Researcher: The target is a lanthionine synthetase LanC family protein from Streptomyces noursei, possibly a single domain of it.

Target sequence: MPADNCLGEIGVACHSERHDGGCDGIALGALSLGDADLAIRAMEPYLRAAEQTPAGVHWESERGRTSRLHHIAHGTLGIVYGLARVGRATGRTDLVDLARAGAADVVARNEAGSTGFLVPHSDPQDHPDLTARYSYGWCHGPTGDAHVFRLLRTVLDEPTWQTYWAASHDCGRTRLPRRSS

Starting minibinder sequence: SSEKKKIYKTIARILIIILLYLLDRKEDLKKDPGASKEELDRVYELLDIASDMMKEIVELIEKEDQ

The predicted pose of the binder on its target:
Amino acid sequence: MPADNCLGEIGVACHSERHDGGCDGIALGALSLGDADLAIRAMEPYLRAAEQTPAGVHWESERGRTSRLHHIAHGTLGIVYGLARVGRATGRTDLVDLARAGAADVVARNEAGSTGFLVPHSDPQDHPDLTARYSYGWCHGPTGDAHVFRLLRTVLDEPTWQTYWAASHDCGRTRLPRRSS
Amino acid sequence: SSEKKKIYKTIARILIIILLYLLDRKEDLKKDPGASKEELDRVYELLDIASDMMKEIVELIEKEDQ
């Protein structure tokens, strides 16, 4: 599969205003180099920093940010992706279990009902005067969410994640009116 | 070439180690009430430089696969 390598994903993944990629992006780079020990080292801070929520876990936003981001860019699903990839590659079930818990928190935030999947950009809404409640792209919307859920179906081997993948893929049928339009 | 790609991968490994060190240093400074803004700003600057270098080295590795 072209574009499925970790180094390519680091280079193609959203690099908005942030270039460091955090520990999760570094871990994917280490996997691409075949360095499992380094990949684990990069993910270990997320084991220590996970915070319990009613549905699973989340991680504190970066310093200075007041909103929690849920999606693949700078958010929970990005961390989930790294945990799942490294956990599968290294046999570390604690990393895989944490990925499941992070994904569960995001799924609990779905606002599109039983036949769709649409999670807000952030909680609370980041810069509400300038941003919509939902984004539909890779970085903060169902396109990127679907990418993570497809991985989780493979890693966790549970039908639930196939369901969320399909719902994320069909996100257009459950769209809400955009606030700023 | 294979030899260029090995060199680039070695550089990438070194950059990853540097990035992990800088991320640890950043967290230590954020928790230290005695740390100056200048110290933290310097670490963020180094993170930006190393991240940009990592992006460039990944592009070079991918070019060698073409």

Modeller: All structures and binding changes here are computational predictions rather than experimental observations.

Researcher: What does the first trial, L23N in the binder, do?

Modeller: It is predicted to bind about as well as the start, which remains the running best. Leucine in the first helix rests against target C23 and I26. As the binder shifts, asparagine keeps C23, leaves I26 and hydrogen-bonds to the backbone of target G21, perhaps an even trade.

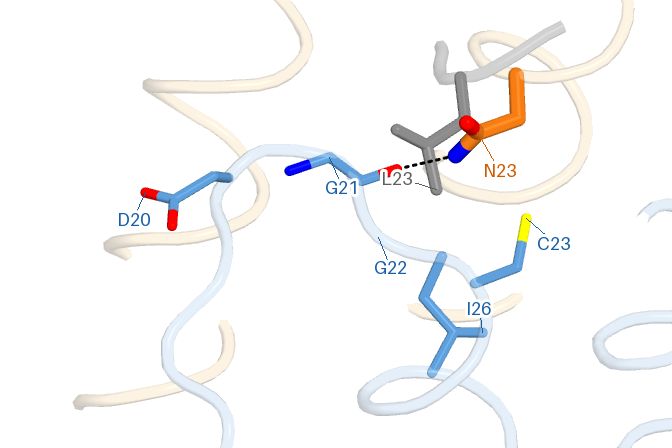
L23N near target G21, C23 and I26, with the old side chain gray, the new one orange and target residues blue. Each close-up shows one of several predicted models, with close polar atoms joined by dashes; the text counts only contacts that most of the models share.

Researcher: What about I17L/L40R?

Modeller: The calculation has no real preference, so the start stays. Position 17 loses target L38, while R40 in the second helix meets target R63, pairing hydrocarbon stems but also like charges. The binder moves, and its R13 and I16 give up contacts as its S51 and M54 reach target G21 and G25. These changes may cancel.

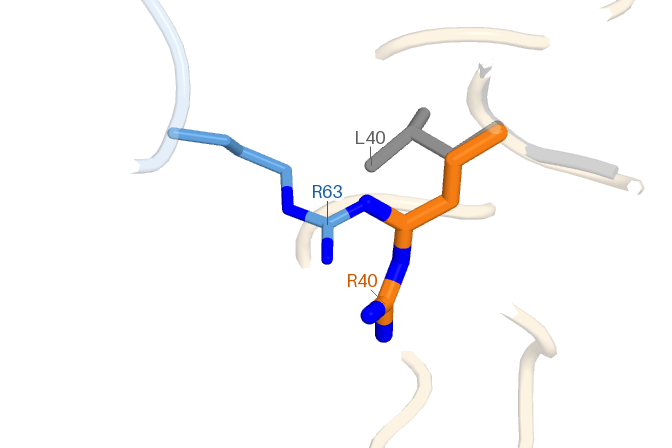
L40R beside target R63, with the old binder superimposed on the new pose.

Researcher: And I61T?

Modeller: Predicted binding is essentially unchanged, and the mutation is not kept. Threonine, late in the second helix, touches target L7 as isoleucine does. Both are branched, and this spot seems to tolerate the smaller, more polar one.

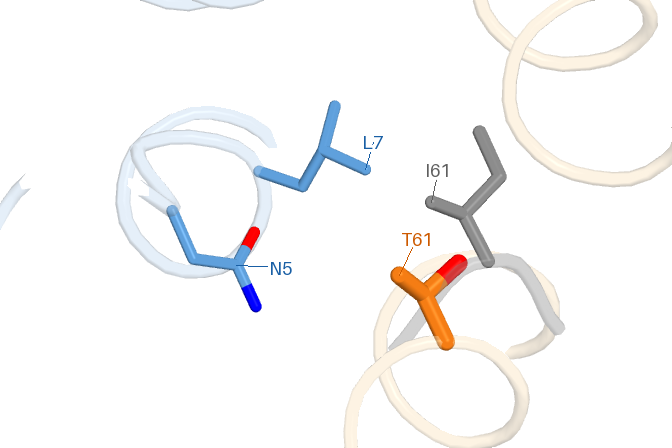
I61T with target N5 and L7.

Researcher: How does K30R/L40I/L47I compare?

Modeller: It is expected to bind much like the start, which stays. Arginine loses the lysine's contact with target R63, position 40 has no lasting partner either way, and I47 only grazes target G21. Binder V58 also leaves target L7, so the lost contacts may matter little.

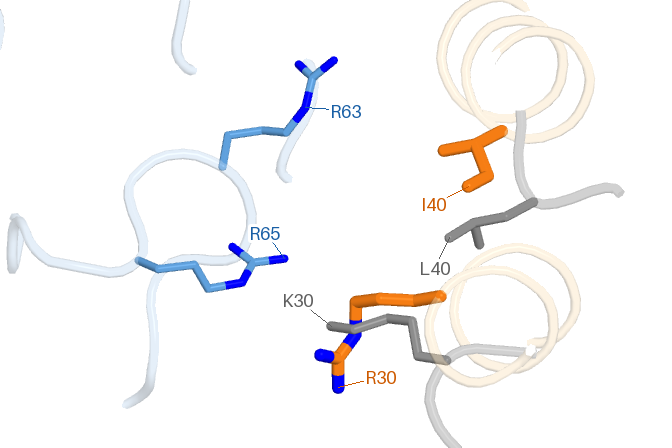
K30R and L40I near target R63 and R65.

Researcher: What happens with A12L/I17E/E45D?

Modeller: This is predicted to bind more tightly and becomes the running best. Leucine at 12 offers target L33 more hydrophobic surface than alanine. Position 17 exchanges packing on target L38 for a salt bridge with target R41, while 45 has no stable contact before or after. The binder shifts, bringing its M54 onto target I26 and its V58 off target L7. The larger leucine and the charge pair are both plausible causes, but neither is isolated.

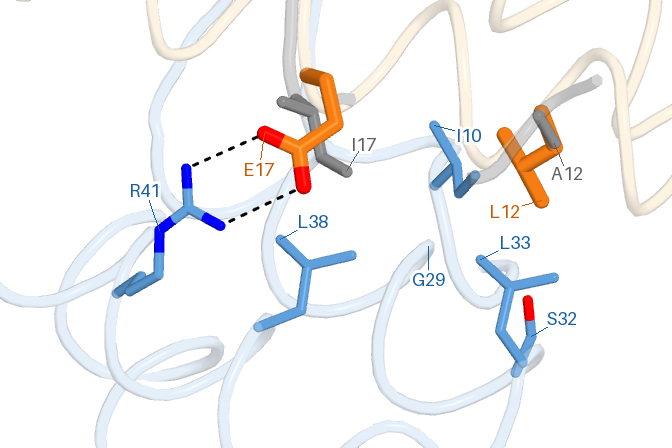
A12L and I17E with target G29, L33, L38 and R41.

Researcher: On that design, what does I16V/D41Y/D48A give?

Modeller: It is expected to be a far weaker binder and is dropped. Binder I16 sits against target I26, G29, A30 and L38, a nonpolar patch that valine might fill less well. Binder D48 hydrogen-bonds to the backbone of target R18 and H19, which an alanine side chain cannot do, while D41 only brushes R18. The variant has no reliable modelled placement, so its contacts are unknown.

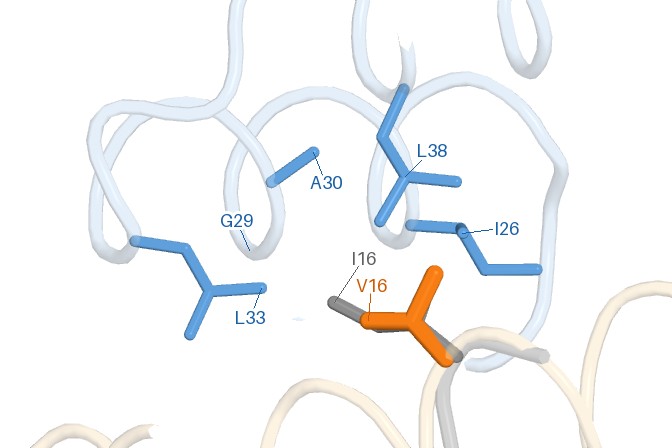
I16V among target I26, G29, A30, L33 and L38.

Researcher: And E17Y/D48N/K55R?

Modeller: Binding is predicted to stay about level, leaving the running best in place. Tyrosine loses the salt bridge to target R41, asparagine loses the backbone hydrogen bonds, and R55 puts positive charge near target R18. New contacts may compensate, including binder L12 on target G29 and a salt bridge from binder K30 to target E62. Neither replaced acid appears indispensable in this arrangement.

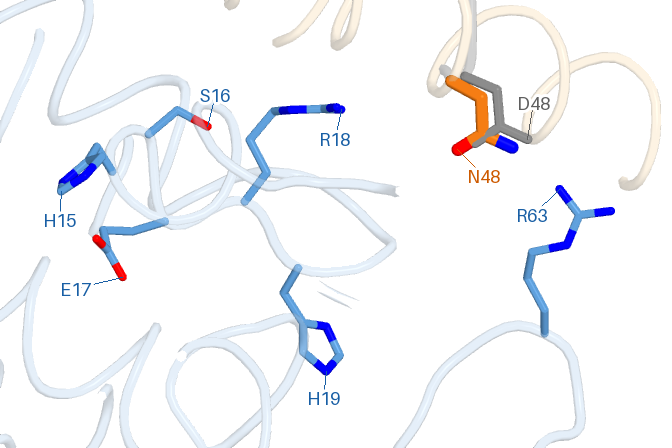
D48N near target R18, H19 and R63.

Researcher: What comes of E27V/D52N?

Modeller: The calculation strongly favors it, making it the running best. Glutamate at 27 has no lasting partner, whereas valine nestles against target P45, R48 and A49. Proline, alanine and an arginine stem all offer surface suited to a small hydrophobic residue. Position 52 makes no stable contact in either form, so valine is the likelier cause, though the two change together.

The binder also resettles. Its L20 moves from target I26 and A42 to P45, its I16 leaves I26, and its R13 and E17 gain packing against target D35 and L38, respectively. Binder L23 now lies on target P45 and Y46, and binder D45 and D48 form salt bridges with target R63.

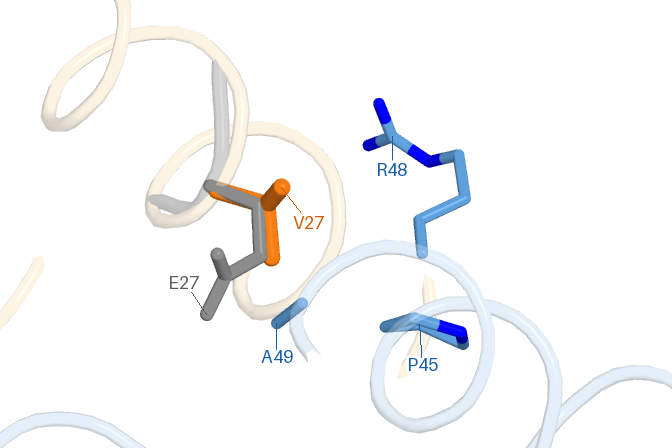
E27V with target P45, R48 and A49, the old binder superimposed on the new pose.

Researcher: From there, how does R13D/L23F fare?

Modeller: It is predicted to bind much worse and is set aside. Binder R13 forms a salt bridge with target D35, so aspartate would replace attraction with repulsion. Phenylalanine may also be too bulky for leucine's place on target P45 and Y46. Both are inferences, since the model cannot place this variant with confidence.

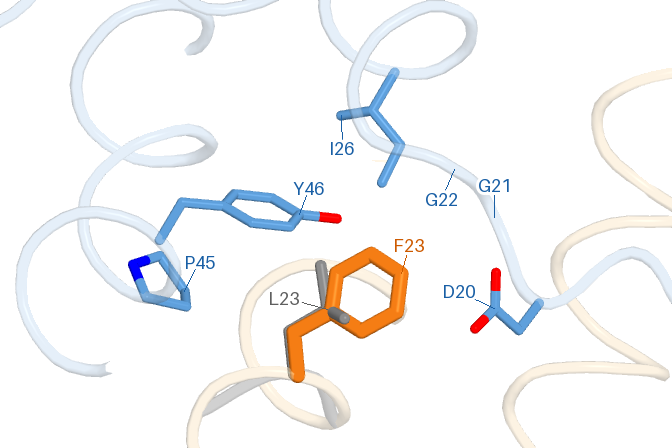
L23F near target I26, P45 and Y46, with the variant superimposed on the earlier design's pose.

Researcher: What about L23Q/D45E/S51N?

Modeller: A much weaker binder is expected, so the running best holds. Glutamine leaves target P45 and Y46 and only skims I26. The longer acid at 45 loses target R63, and N51 still touches target G21 but without serine's backbone hydrogen bond. A polar residue at 23 is tolerated in the starting design, but there it replaces different contacts, and here the blame may be shared.

The binder shifts too. Its R13, E17 and L20 lose their recently gained packing on target D35, L38 and P45, and L20 returns to target A42.

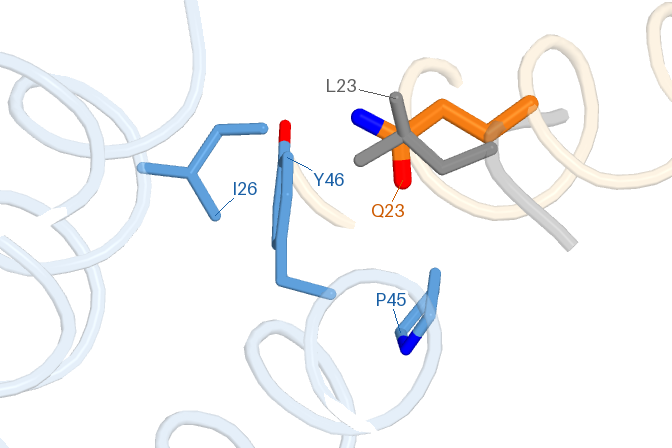
L23Q with target I26, P45 and Y46.

Researcher: And K26Q alone?

Modeller: The calculation strongly disfavors it, and lysine stays. Neither residue holds a lasting target contact in this design, so local contacts do not explain the result. Binder R13, E17 and L20 lose the same packing as in the previous trial, hinting at an indirect effect.

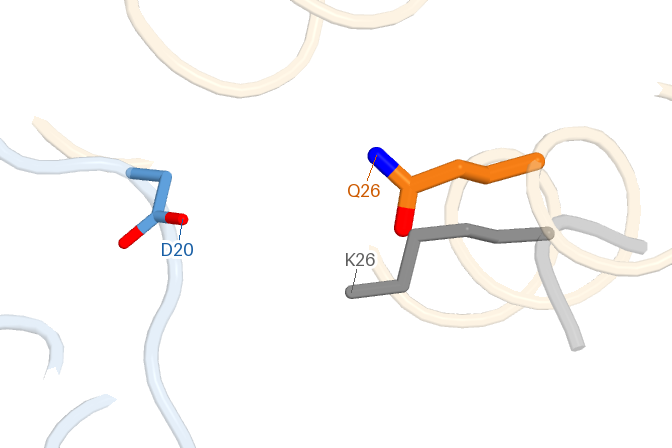
K26Q near target D20.

Researcher: What does D48T do?

Modeller: It is predicted to bind far more weakly and is not adopted. Aspartate's salt bridge to target R63 disappears, threonine merely grazes target R18, and the same packing along the first helix is lost. The charge pair probably helps hold this arrangement. The earlier tolerance of D48N comes in a design where position 48 engages the target's backbone instead.

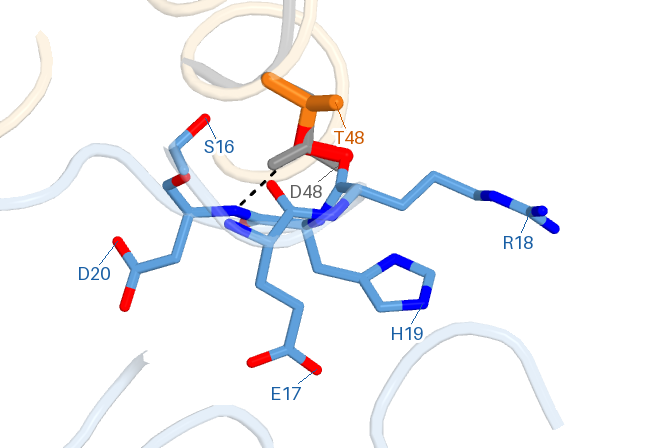
D48T near target R18, H19 and D20, with the old binder superimposed on the new pose.

Researcher: How about D24K/D41K/D48E?

Modeller: This is expected to bind much worse, so the running best is unchanged. Binder D24 has a salt bridge and a backbone hydrogen bond with target R48, and lysine keeps neither. K41 loses a faint contact with target R63, and E48 loses its salt bridge there despite retaining the charge. The first helix sheds the same packing again. Added positive charge near arginines and altered reach at 48 could both contribute.

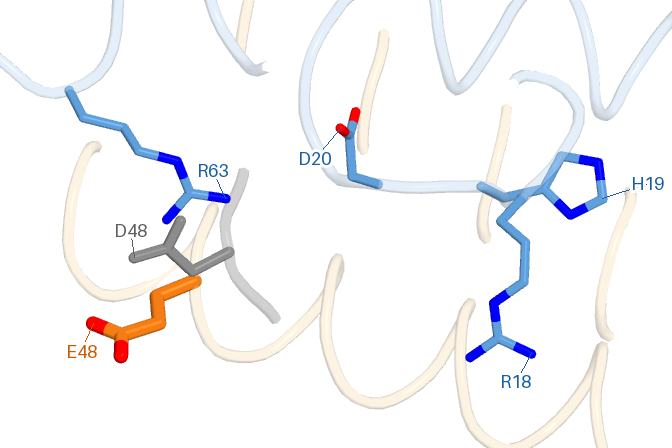
D48E with target R18, H19, D20 and R63.

Researcher: And D41G by itself?

Modeller: It is predicted to bind worse, though less severely, and is not kept. Aspartate only brushes target R63, glycine has no stable contact, and the same first-helix packing goes. So slight a contact hardly explains the result. Glycine may loosen the second helix, or the acid may help by attracting R63 from a distance.

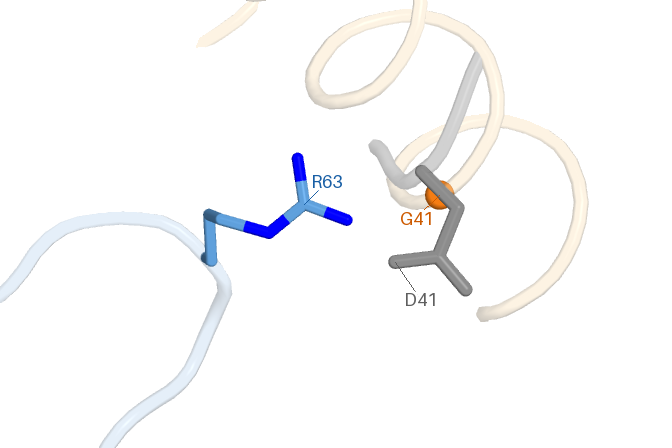
D41G near target R63.

Researcher: What is the outcome for I16H/D24E?

Modeller: It is heavily disfavored by the calculation and is discarded. Histidine puts a polar ring where isoleucine fits against target G29, A30 and L38, and glutamate lengthens the acid paired with target R48. No dependable complex emerges to show new contacts. Both variants altering I16 fare badly, suggesting a need for close fit, although both carry other mutations.

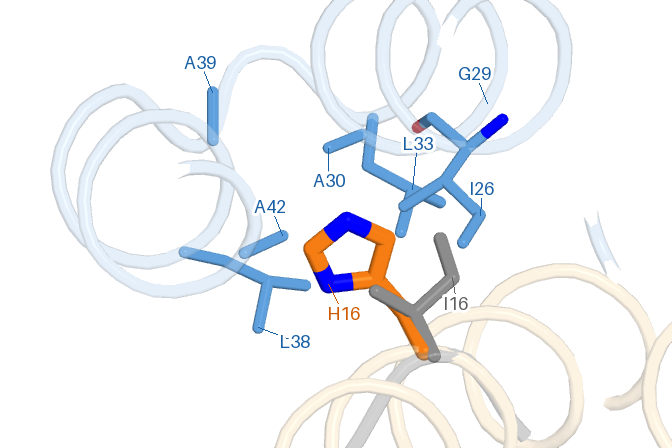
I16H near target G29, A30 and L38, with the variant superimposed on the earlier design's pose.

Researcher: And D24L?

Modeller: It is expected to be a stronger binder and becomes the running best. Leucine gives up the salt bridge and hydrogen bond to target R48 but lies against target E44, P45 and R48, while binder L20 adds target A42. Extending the hydrophobic patch beside binder V27 apparently outweighs the charge pair. That would fit lysine and glutamate appearing only in poorer variants, and it shows that an acid is not required here.

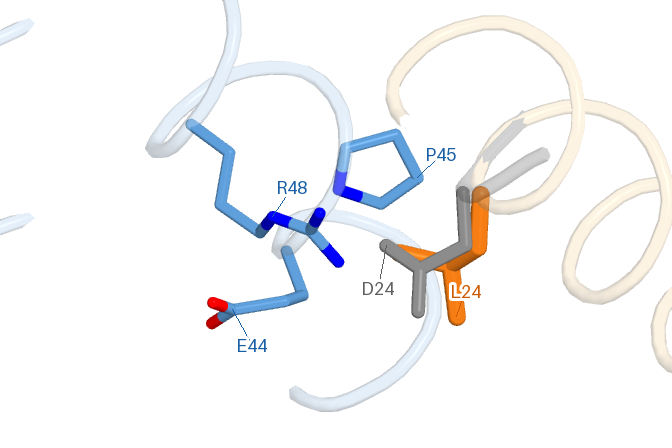
D24L with target E44, P45 and R48.

Researcher: Which design is best overall?

Modeller: The one carrying A12L/I17E/D24L/E27V/E45D/D52N. It is predicted to bind far better than the start, with a confidently modelled interface.

Final sequence: SSEKKKIYKTILRILIEILLYLLLRKVDLKKDPGASKEELDRVYDLLDIASNMMKEIVELIEKEDQ

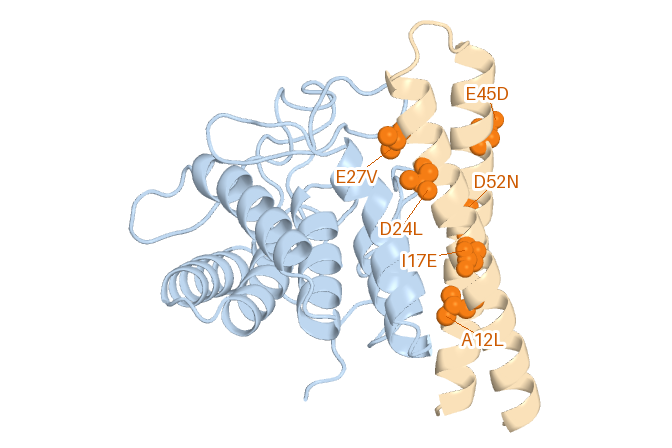
The final complex, with the target pale blue, the binder pale orange and side chains that differ from the start as orange spheres.

Researcher: What does this target want from a binder?

Modeller: The predictions favor an aliphatic stripe along the binder's first helix. L12 and I16 cover the patch formed by target G29, A30, L33 and L38, while binder L19 and, from the second helix, M54 meet target I26. Binder L20, L23, L24 and V27 surround target P45, with leucine at 24 the one improvement traced to a single mutation.

Complementary charges flank that stripe. Binder R13 pairs with target D35, E17 with target R41, D28 with target R48 and K30 with target E60. Binder D45 and D48 both engage target R63, where variants with longer glutamates lose the pairing.

The predictions argue against threonine at binder position 48, glutamine at 26 and glycine at 41, even though the last two positions have little direct contact. Less certainly, because the mutations come in groups, they discourage reversing the charge at 13, shrinking 16 or making it polar, and placing bulky or polar residues at 23 once it rests on target P45 and Y46.